Nanobody variants against a Chromatiaceae DNA polymerase beta

The starting design is a 114-residue nanobody directed at DNA polymerase beta from Chromatiaceae, possibly a single domain of that protein. All structures and binding outcomes here are computed, with no affinity measurements behind them.

Target sequence: MQPTADNTRPPFDFSKLKARWAREQAETSAESSRLRDQVSREVPPILRRYGVGRAYLFGSIAEGRAHARSDVDLLVMDVPAAIYWDLRHDLEQALGRPLDLLTQDDDPVLVGKIIARGELIDGPHP

Starting nanobody: QVQLQESGGGLVQAGGSLRLSCAASGSTSGIRIMGWYRQAPGKQREFVAISKGDKLHYAGSVKGRFTISRDNAKNTVYLQMNSLEPEDTAVYYCNVDRRSAGYWGQGTQVTVSA

Predicted structure:
Amino acid sequence: MQPTADNTRPPFDFSKLKARWAREQAETSAESSRLRDQVSREVPPILRRYGVGRAYLFGSIAEGRAHARSDVDLLVMDVPAAIYWDLRHDLEQALGRPLDLLTQDDDPVLVGKIIARGELIDGPHP
Amino acid sequence: QVQLQESGGGLVQAGGSLRLSCAASGSTSGIRIMGWYRQAPGKQREFVAISKGDKLHYAGSVKGRFTISRDNAKNTVYLQMNSLEPEDTAVYYCNVDRRSAGYWGQGTQVTVSA
């Protein structure tokens, strides 16, 4: 039989844990903002050079949960198969970090969710 | 990490055939896209073929002559190249895309003599 925790008598000082959590949340929010700004600056000119469609940011950066090692998660519409790897290469070079690049040809349920909930970073609003 | 091992290149006469293979190893779960590009001396890298989801796509210059296929159990992509022409001479690169990262092989030389 496991001992039950006594909610009215804290066995540990949680103030250091709460401070750590608050600091970590502030760090991820700041990092997400920095990465979102980088993406918004560097990605659209590349997409326009290739003539591709609307682009959406999703994942940890869009949700404000990114950390220093987070990947960039992009959905780009109207990407011809012939240019996929060239586009990926140029985006990765500009961003300087790993890229998860989805297109219109990926799972349509996932693509639809990203269009509905993701952050539009290039192209006209739907 | 994903490691790519390409094979099957070589010297062949015009009209001949070669089959390229590229085996992926390491952290291979979640590979979405496998494909082939090529680069001839002094030219830009050129798309050849890609297997993306259940769709296959080819460059116009190789359509009808080249066939891409995959063996997902072996994490291997193949390029069957038939009716080879001298302009097919290039280094052929295998490419794979695992969700967060793309990987390139070292390339295999294909030389088609007249």
């Amino acid at each position: 039989m496991q001992p039950t925790a006594d909610n009215t008598r804290p066995p540990f000082d949680f103030s250091k844990l709460k401070a750590r959590w608050a600091r970590e949340q502030a760090e991820t929010s700041a990092e997400s903002s920095r990465l979102r700004d980088q993406v918004s600056r560097e990605v659209p000119p590349i997409l326009r050079r290739y003539g591709v469609g609307r682009a959406y940011l999703f994942g940890s950066i869009a949700e404000g949960r990114a950390h220093a090692r987070s990947d960039v998660d992009l959905l780009v519409m109207d990407v011809p198969a012939a240019i996929y790897w060239d586009l990926r290469h140029d985006l990765e070079q500009a961003l300087g970090r790993p890229l998860d690049l989805l297109t219109q040809d990926d799972d349509p349920v996932l693509v639809g969710k990203i269009i509905a909930r993701g952050e539009l970073i290039d192209g006209p609003h739907p | 990490q994903v490691q790519l091992q390409e094979s099957g290149g070589g010297l062949v006469q015009a009209g001949g055939s070669l089959r390229l293979s590229c085996a992926a190893s390491g952290s291979t779960s979640g590979i979405r896209i496998m494909g082939w590009y090529r680069q001839a001396p002094g030219k830009q890298r050129e798309f050849v073929a890609i297997s993306k989801g259940d769709k296959l796509h080819y460059a116009g210059s190789v359509k009808g002559r080249f066939t891409i296929s995959r063996d997902n159990a072996k994490n291997t992509v193949y390029l069957q190249m038939n009716s080879l022409e001298p302009e097919d001479t290039a280094v052929y690169y295998c490419n794979v895309d695992r969700r967060s990262a793309g990987y390139w092989g070292q390339g295999t030389q294909v030389t088609v003599s007249a």

Residues are numbered sequentially along each chain, without an antibody numbering scheme. The nanobody sits against a helical patch of the target and an adjoining strand and acidic loop. In its framework, Y37 and W104 lie against target W85, F47 covers target A81 and A82, and R45 forms a salt bridge with target D86.

From CDR1, R32 pairs with target D100 and D106 and hydrogen-bonds to the target L101 backbone, while I33 meets target Y84. In CDR2, K52 and K55 pair with target D105, I50 touches target Y84, and H57 touches target A81. In CDR3, N95 and D97 rest on target W85, R99 pairs with target D100, and S100 hydrogen-bonds to target D71.

Each step makes its swaps on the running best, which changes only when a variant ranks higher.

Step 1 swaps K to H at position 55, D to Q at position 97 and S to W at position 100, and is predicted to impair binding. The old residues supply salt bridges to target D105 and R88 and a hydrogen bond to target D71. The variant has no reliable pose, so its contacts are unknown. Removing two charge pairs while adding bulk may be responsible.

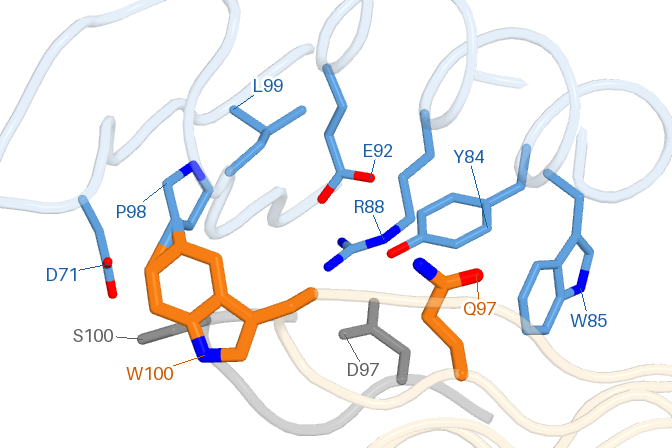
Binder swaps D97Q and S100W near target Y84, W85, R88 and D71, with old side chains gray, new ones orange and target residues blue. Throughout, dashed lines are the polar contacts of just the one model drawn; the text goes by what most predictions agree on, which may be fewer bonds.

Step 2 changes V to T at position 96 and D to E at position 97. The pair ranks lower. Binder V96 only grazes target W85, whereas D97 hydrogen-bonds to target Y84 and pairs with target R88. Glutamate keeps the charge but reaches farther, which might disturb that fit, although the variant's placement is too uncertain to tell.

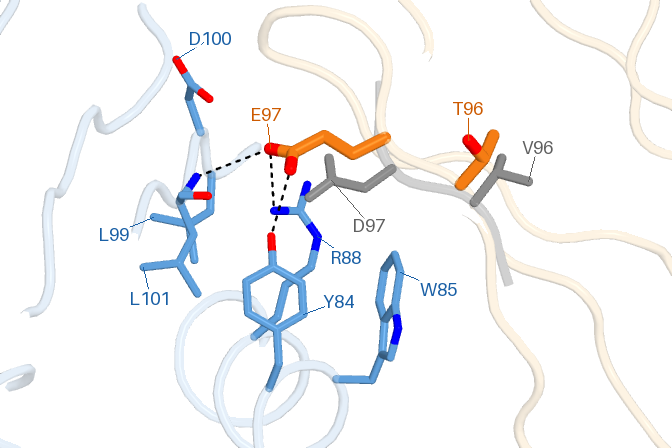
Binder swaps D97E and V96T near target Y84, W85 and R88.

In step 3, G to R at position 53 and G to L at position 102 are predicted to improve binding. Position 53 in CDR2 goes from no steady contact to lying along target D106 and D107, an acidic setting that plausibly suits arginine even without a salt bridge. In CDR3, L102 settles against target W85 and R88, which glycine only skims. Binder K52 loses its packing against target T103. Either swap could account for the gain, and both enter the running best.

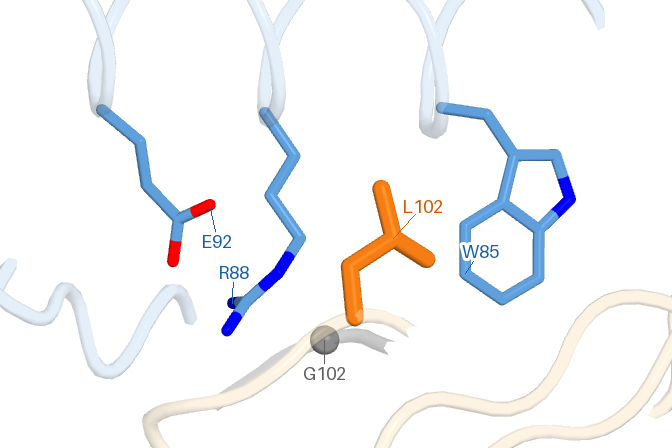
Binder swap G102L beside target W85, R88 and E92.

Step 4, H to Q at position 57 with V to W at position 96, is predicted to be tolerated, ranking about level. Glutamine keeps the contact with target A81 but lacks the hydrogen bond that H57 now makes to target D105. Binder W96 finds no steady partner, and I50 loses touch with target Y84. The contacts do not explain why these losses cost so little. The running best stays unchanged.

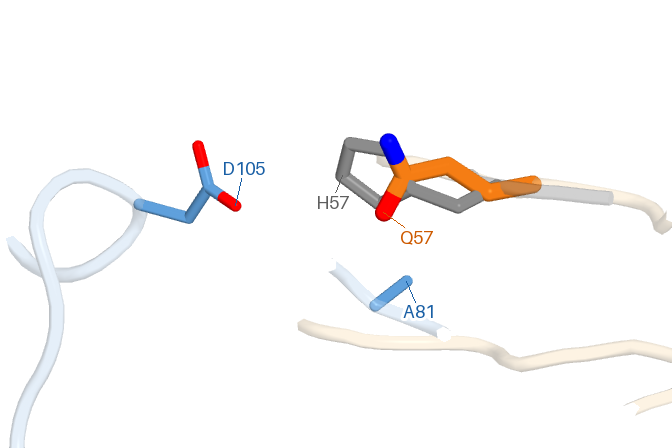
Binder swap H57Q beside target A81 and D105.

Step 5 combines K to W at position 52, D to L at position 97 and L to G at position 102. It is predicted to boost binding greatly. Where K52 hydrogen-bonds to target T103 and touches D105, tryptophan spreads across target Y84, T103, D105 and D106, hydrogen-bonding to the last. Binder L97 gives up aspartate's hydrogen bond to target Y84 and salt bridge to R88, but lies against the rings of Y84 and W85. Position 102 returns to glancing contact.

Nearby, binder S100 gains a backbone hydrogen bond with target R88 and contact with target D100, while I33 loses target W85 and I50 loses both rings. A broad indole and a nonpolar leucine probably suit this aromatic surface better than charges that must shed water, though no swap is isolated. This becomes the running best, carrying W52, R53 and L97.

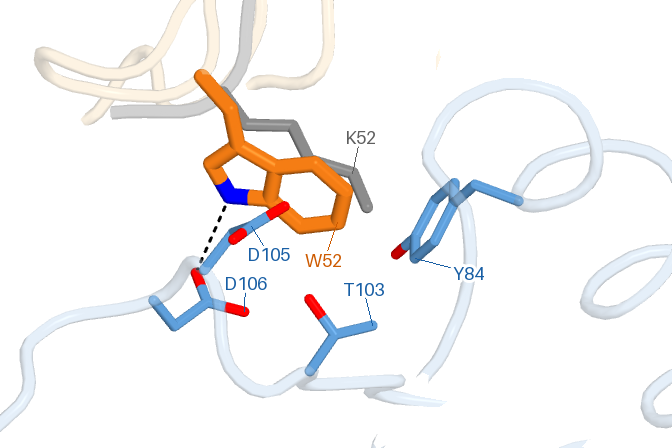
Binder swap K52W among target Y84, T103, D105 and D106.

Step 6 makes W to I at position 52, R to Y at position 53 and S to Y at position 100, and ranks far lower. Of tryptophan's partners, isoleucine keeps only target D105. Binder Y53 adds target P108 to the loop contacts, and Y100 gains target P98 and a hydrogen bond to D71. However, the salt bridges from binder R32 to target D100 and from binder K55 to target D105 disappear, and R32 nears the like-charged target R88. The new tyrosine contacts apparently cannot offset these changes.

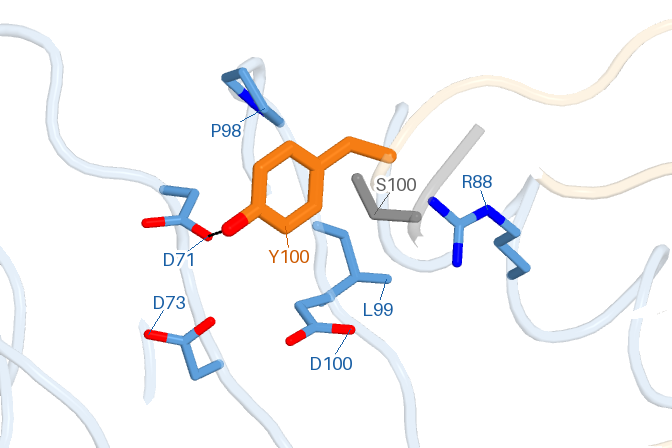
Binder swap S100Y near target D71, R88, P98 and D100.

With W to K at position 52 and L to E at position 97, step 7 is expected to reduce affinity sharply. Charged side chains replace two that lie against target Y84, and no dependable pose emerges. This fits the idea that the aromatic patch prefers nonpolar cover.

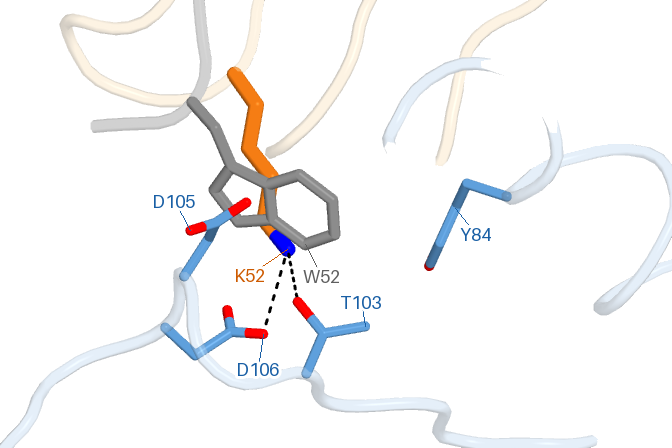
Binder swap W52K with target Y84, T103, D105 and D106.

Step 8 brings R to D at position 32, W to I at position 52 and R to Y at position 53. The set is predicted to be very damaging. Binder R32 pairs with target D100 and D106, which would probably repel an aspartate. The complex is unresolved, and the other two swaps also feature in step 6, so charge reversal cannot take all the blame.

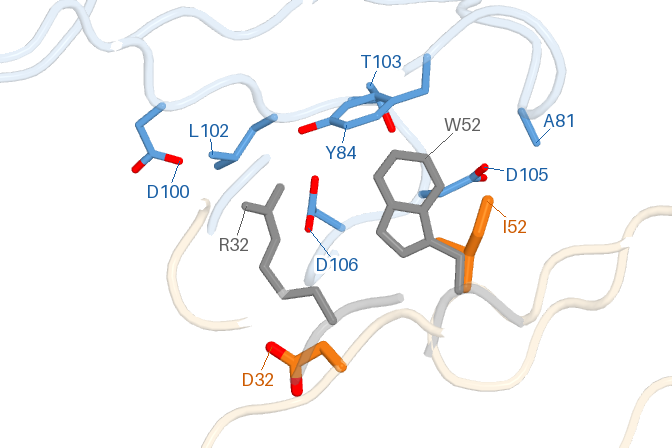
Binder swaps W52I and R32D, overlaid on the earlier pose, near target Y84, D100, D105 and D106.

Step 9 swaps I to L at position 50, L to V at position 97 and S to T at position 100, and is predicted to diminish binding severely. The outgoing residues contact target A81, the Y84 and W85 rings, and R88 and D100, respectively. Despite the similar chemistry, the variant cannot be placed with confidence. Shape may matter here, since valine is shorter than leucine and branches nearer the backbone.

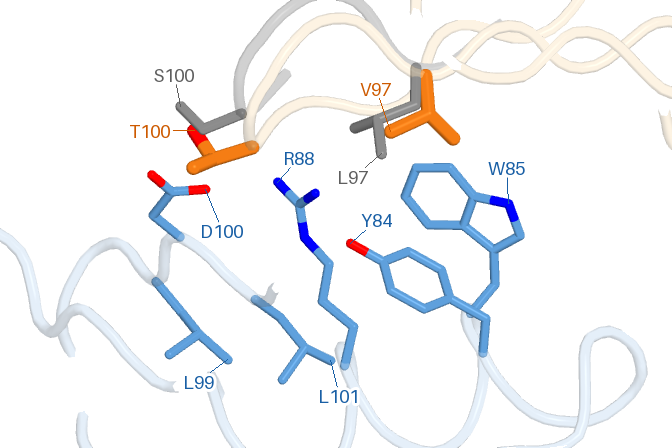
Binder swaps S100T and L97V, overlaid on the earlier pose, near target Y84, W85, R88 and D100.

In step 10, R to S at position 53, S to P at position 100 and G to A at position 102 rank much lower. Serine loses arginine's contact with target D106 and D107. Proline preserves the contacts of S100, alanine meets target W85, and binder R99 gains a salt bridge to target D100. Meanwhile, binder R32 loses its links to target D100 and L101, and W52 loses its hydrogen bond to target D106. A looser hold on the strand and loop is a likely explanation.

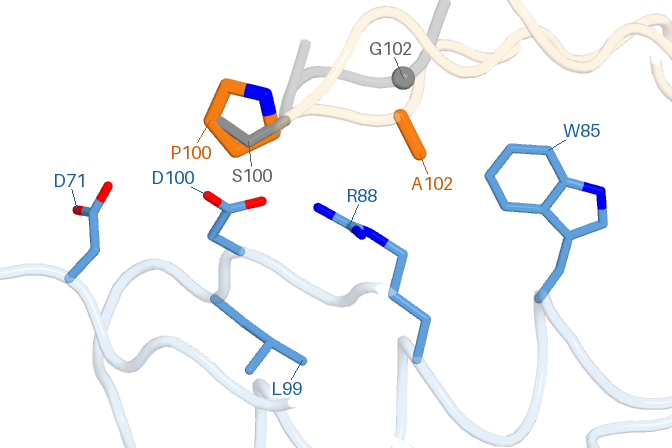
Binder swaps S100P and G102A near target W85, R88 and D100.

Step 11 changes I to M at position 33 and W to R at position 52, and is predicted to impair binding. Methionine keeps target Y84 and adds W85. Arginine touches target D105 and forms a salt bridge with D106, but gives up tryptophan's contacts with Y84 and T103. Charge pairing seems an incomplete substitute for broad coverage.

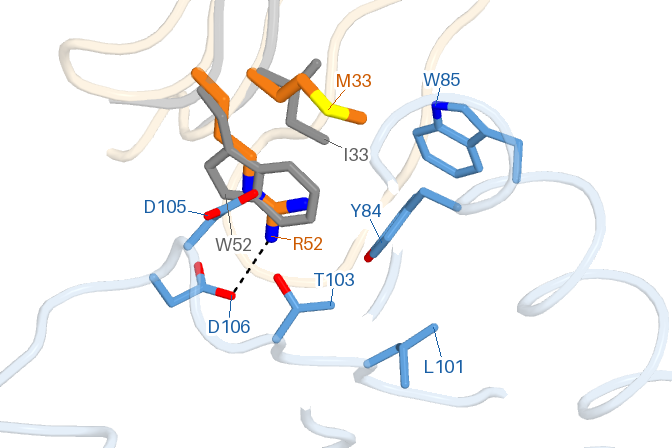
Binder swaps W52R and I33M near target Y84, W85, D105 and D106.

Step 12 alters CDR3 with V to R at position 96, L to G at position 97 and A to I at position 101. A large drop in affinity is expected. Binder V96 and A101 only brush the target, while L97 covers target Y84 and W85. Glycine removes that side chain and may loosen the loop, but there is no trustworthy pose to confirm this.

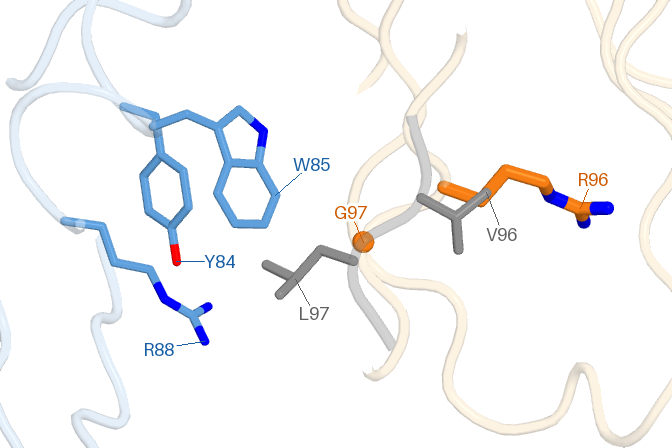
Binder swaps L97G and V96R, overlaid on the earlier pose, near target Y84, W85 and R88.

For step 13, I to V at position 50, K to R at position 55 and L to W at position 97 are predicted to be strongly damaging. Binder I50 touches target A81, and K55 both pairs with target D105 and hydrogen-bonds to the target Q104 backbone. The new contacts are uncertain. Arginine may not reproduce lysine's geometry, and tryptophan may be too large for the space leucine fills.

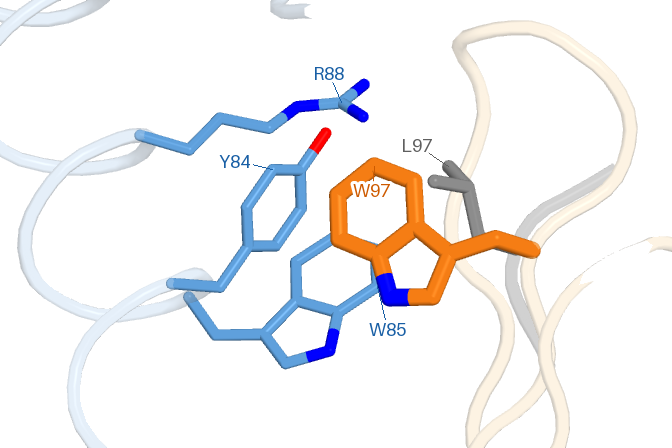
Binder swap L97W, overlaid on the earlier pose, beside target Y84, W85 and R88.

Step 14 makes W to K at position 52, H to Y at position 57 and L to E at position 97, and ranks far lower. Binder Y57 keeps histidine's contacts. Binder K52 hydrogen-bonds to target T103 and pairs with D106, but leaves Y84. Binder E97 still touches both target rings, hydrogen-bonds to Y84 and pairs with R88. Elsewhere, binder S100 gains a hydrogen bond to target D71, and K55 loses its packing against target D105. Unlike step 7, this variant yields a pose, and it suggests that the new salt bridges do not repay the loss of nonpolar side chains.

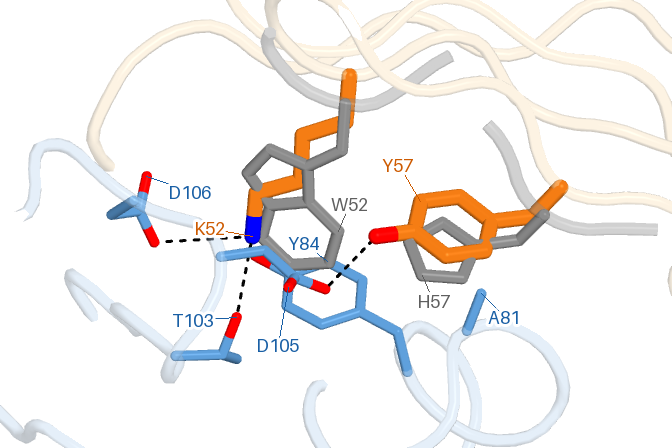
Binder swaps W52K and H57Y near target A81, Y84, T103, D105 and D106.

Step 15, N to W at position 95 plus S to Y at position 100, is predicted to diminish binding greatly. Binder N95 nestles against target W85 and hydrogen-bonds to it, while S100 sits by target R88 and D100. Two large rings could crowd these sites, although the modelling settles on no clear arrangement.

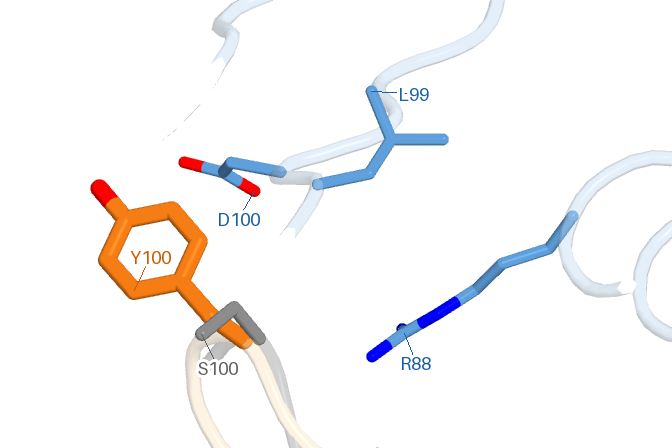
Binder swap S100Y, overlaid on the earlier pose, beside target R88, L99 and D100.

Step 16 swaps L to N at position 97 and G to R at position 102, and is expected to reduce affinity substantially. Asparagine replaces leucine's nonpolar contact with target Y84 and W85, and arginine adds positive charge where glycine skims target R88. With the pose in doubt, both remain possible causes.

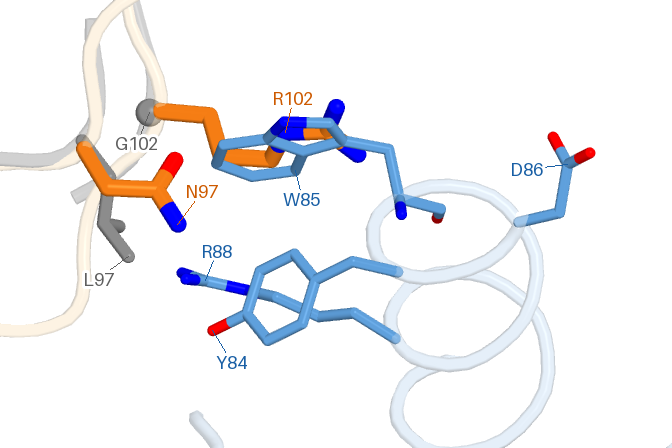
Binder swaps L97N and G102R, overlaid on the earlier pose, near target Y84, W85 and R88.

In step 17, I to N at position 33, R to K at position 53 and N to D at position 95 are predicted to impair binding badly. The outgoing residues meet target Y84, the acidic loop and W85, respectively. No firm placement results. Lysine preserves the charge, but added polarity beside the two target rings may be costly.

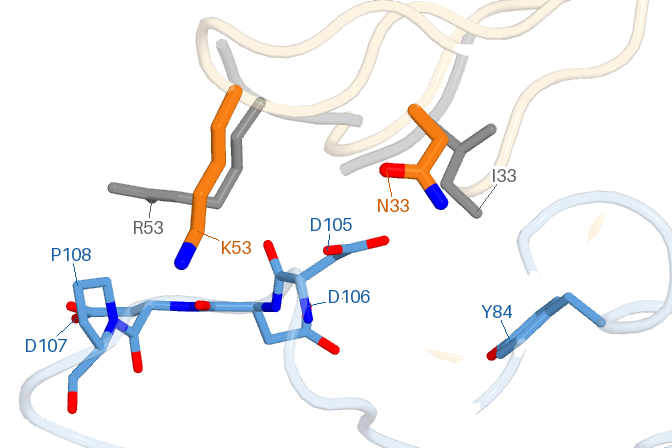
Binder swaps R53K and I33N, overlaid on the earlier pose, near target Y84, D106 and D107.

Step 18 combines K to L at position 55, H to F at position 57 and A to E at position 101. It ranks much lower. Neither leucine nor phenylalanine can supply the polar bonds that K55 and H57 make to target D105, which may leave that carboxylate short of partners. The variant lacks a credible pose, and the effect of glutamate near target R88 is unknown.

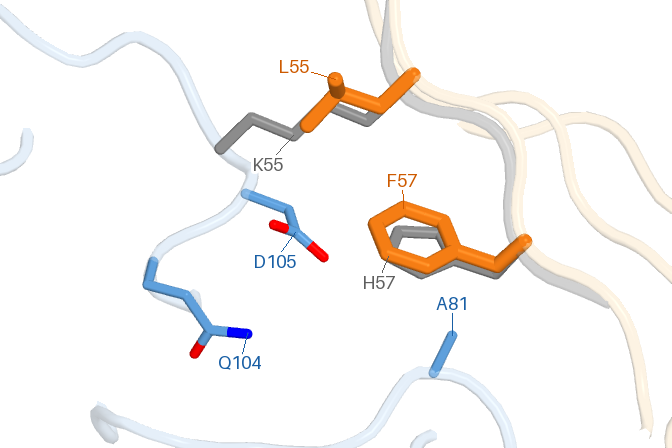
Binder swaps H57F and K55L, overlaid on the earlier pose, near target A81, Q104 and D105.

Step 19 changes I to L at position 33 and G to D at position 102, and is predicted to be highly damaging. Binder I33 rests on target Y84, and G102 lightly touches target W85 and R88. A charge beside W85 might be unwelcome, but the variant's position is indeterminate and the old contacts do not explain so large a fall.

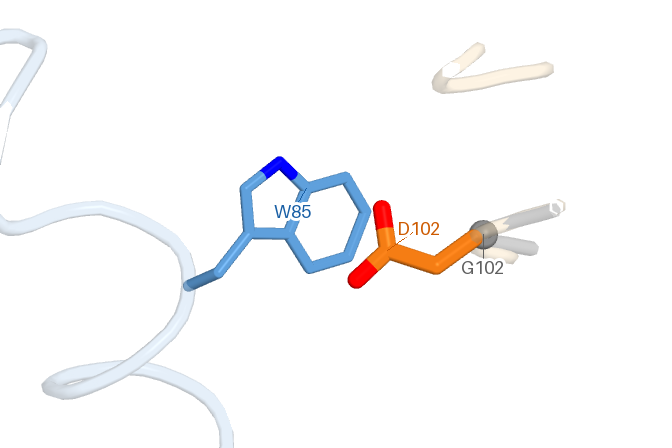
Binder swap G102D, overlaid on the earlier pose, beside target W85.

The best design overall comes from step 5. It differs from the start by K to W at position 52, G to R at position 53 and D to L at position 97. It ranks far higher than the start, and its predicted interface is moderately confident.

Final nanobody: QVQLQESGGGLVQAGGSLRLSCAASGSTSGIRIMGWYRQAPGKQREFVAISWRDKLHYAGSVKGRFTISRDNAKNTVYLQMNSLEPEDTAVYYCNVLRRSAGYWGQGTQVTVSA

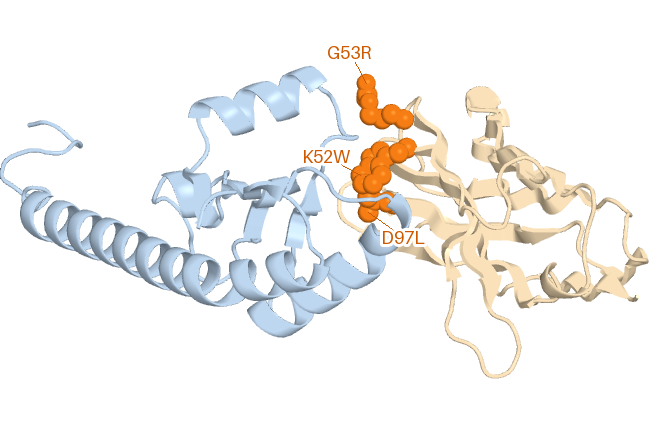
The whole final complex, with the target pale blue, the binder pale orange and side chains that differ from the start as orange spheres.

The predictions favor a binder that covers target Y84 and W85 with well-fitting, mostly nonpolar side chains. That means leucine at position 97, isoleucine at 33 and tryptophan at 52, whose ring also reaches the acidic loop and hydrogen-bonds to target D106. Binder N95 adds a compact hydrogen-bonding partner for target W85. Framework Y37, W104, F47 and R45 complete the contact with the helical patch, though they are never varied.

Around this core, the predictions favor positive or hydrogen-bonding partners for the target's aspartates: binder R32 for D100 and D106, R53 along D106 and D107, and K55 and H57 for D105. The best design keeps positions 100 to 102 small, although leucine at 102 also appears in an improved variant.

The modelled results argue against charged or smaller residues at 52, charge or a different size at 97, bulky rings at 95 or 100, and stripping the polar partners from the target's acidic edge. Because every step changes several residues, these preferences are inferences from combinations.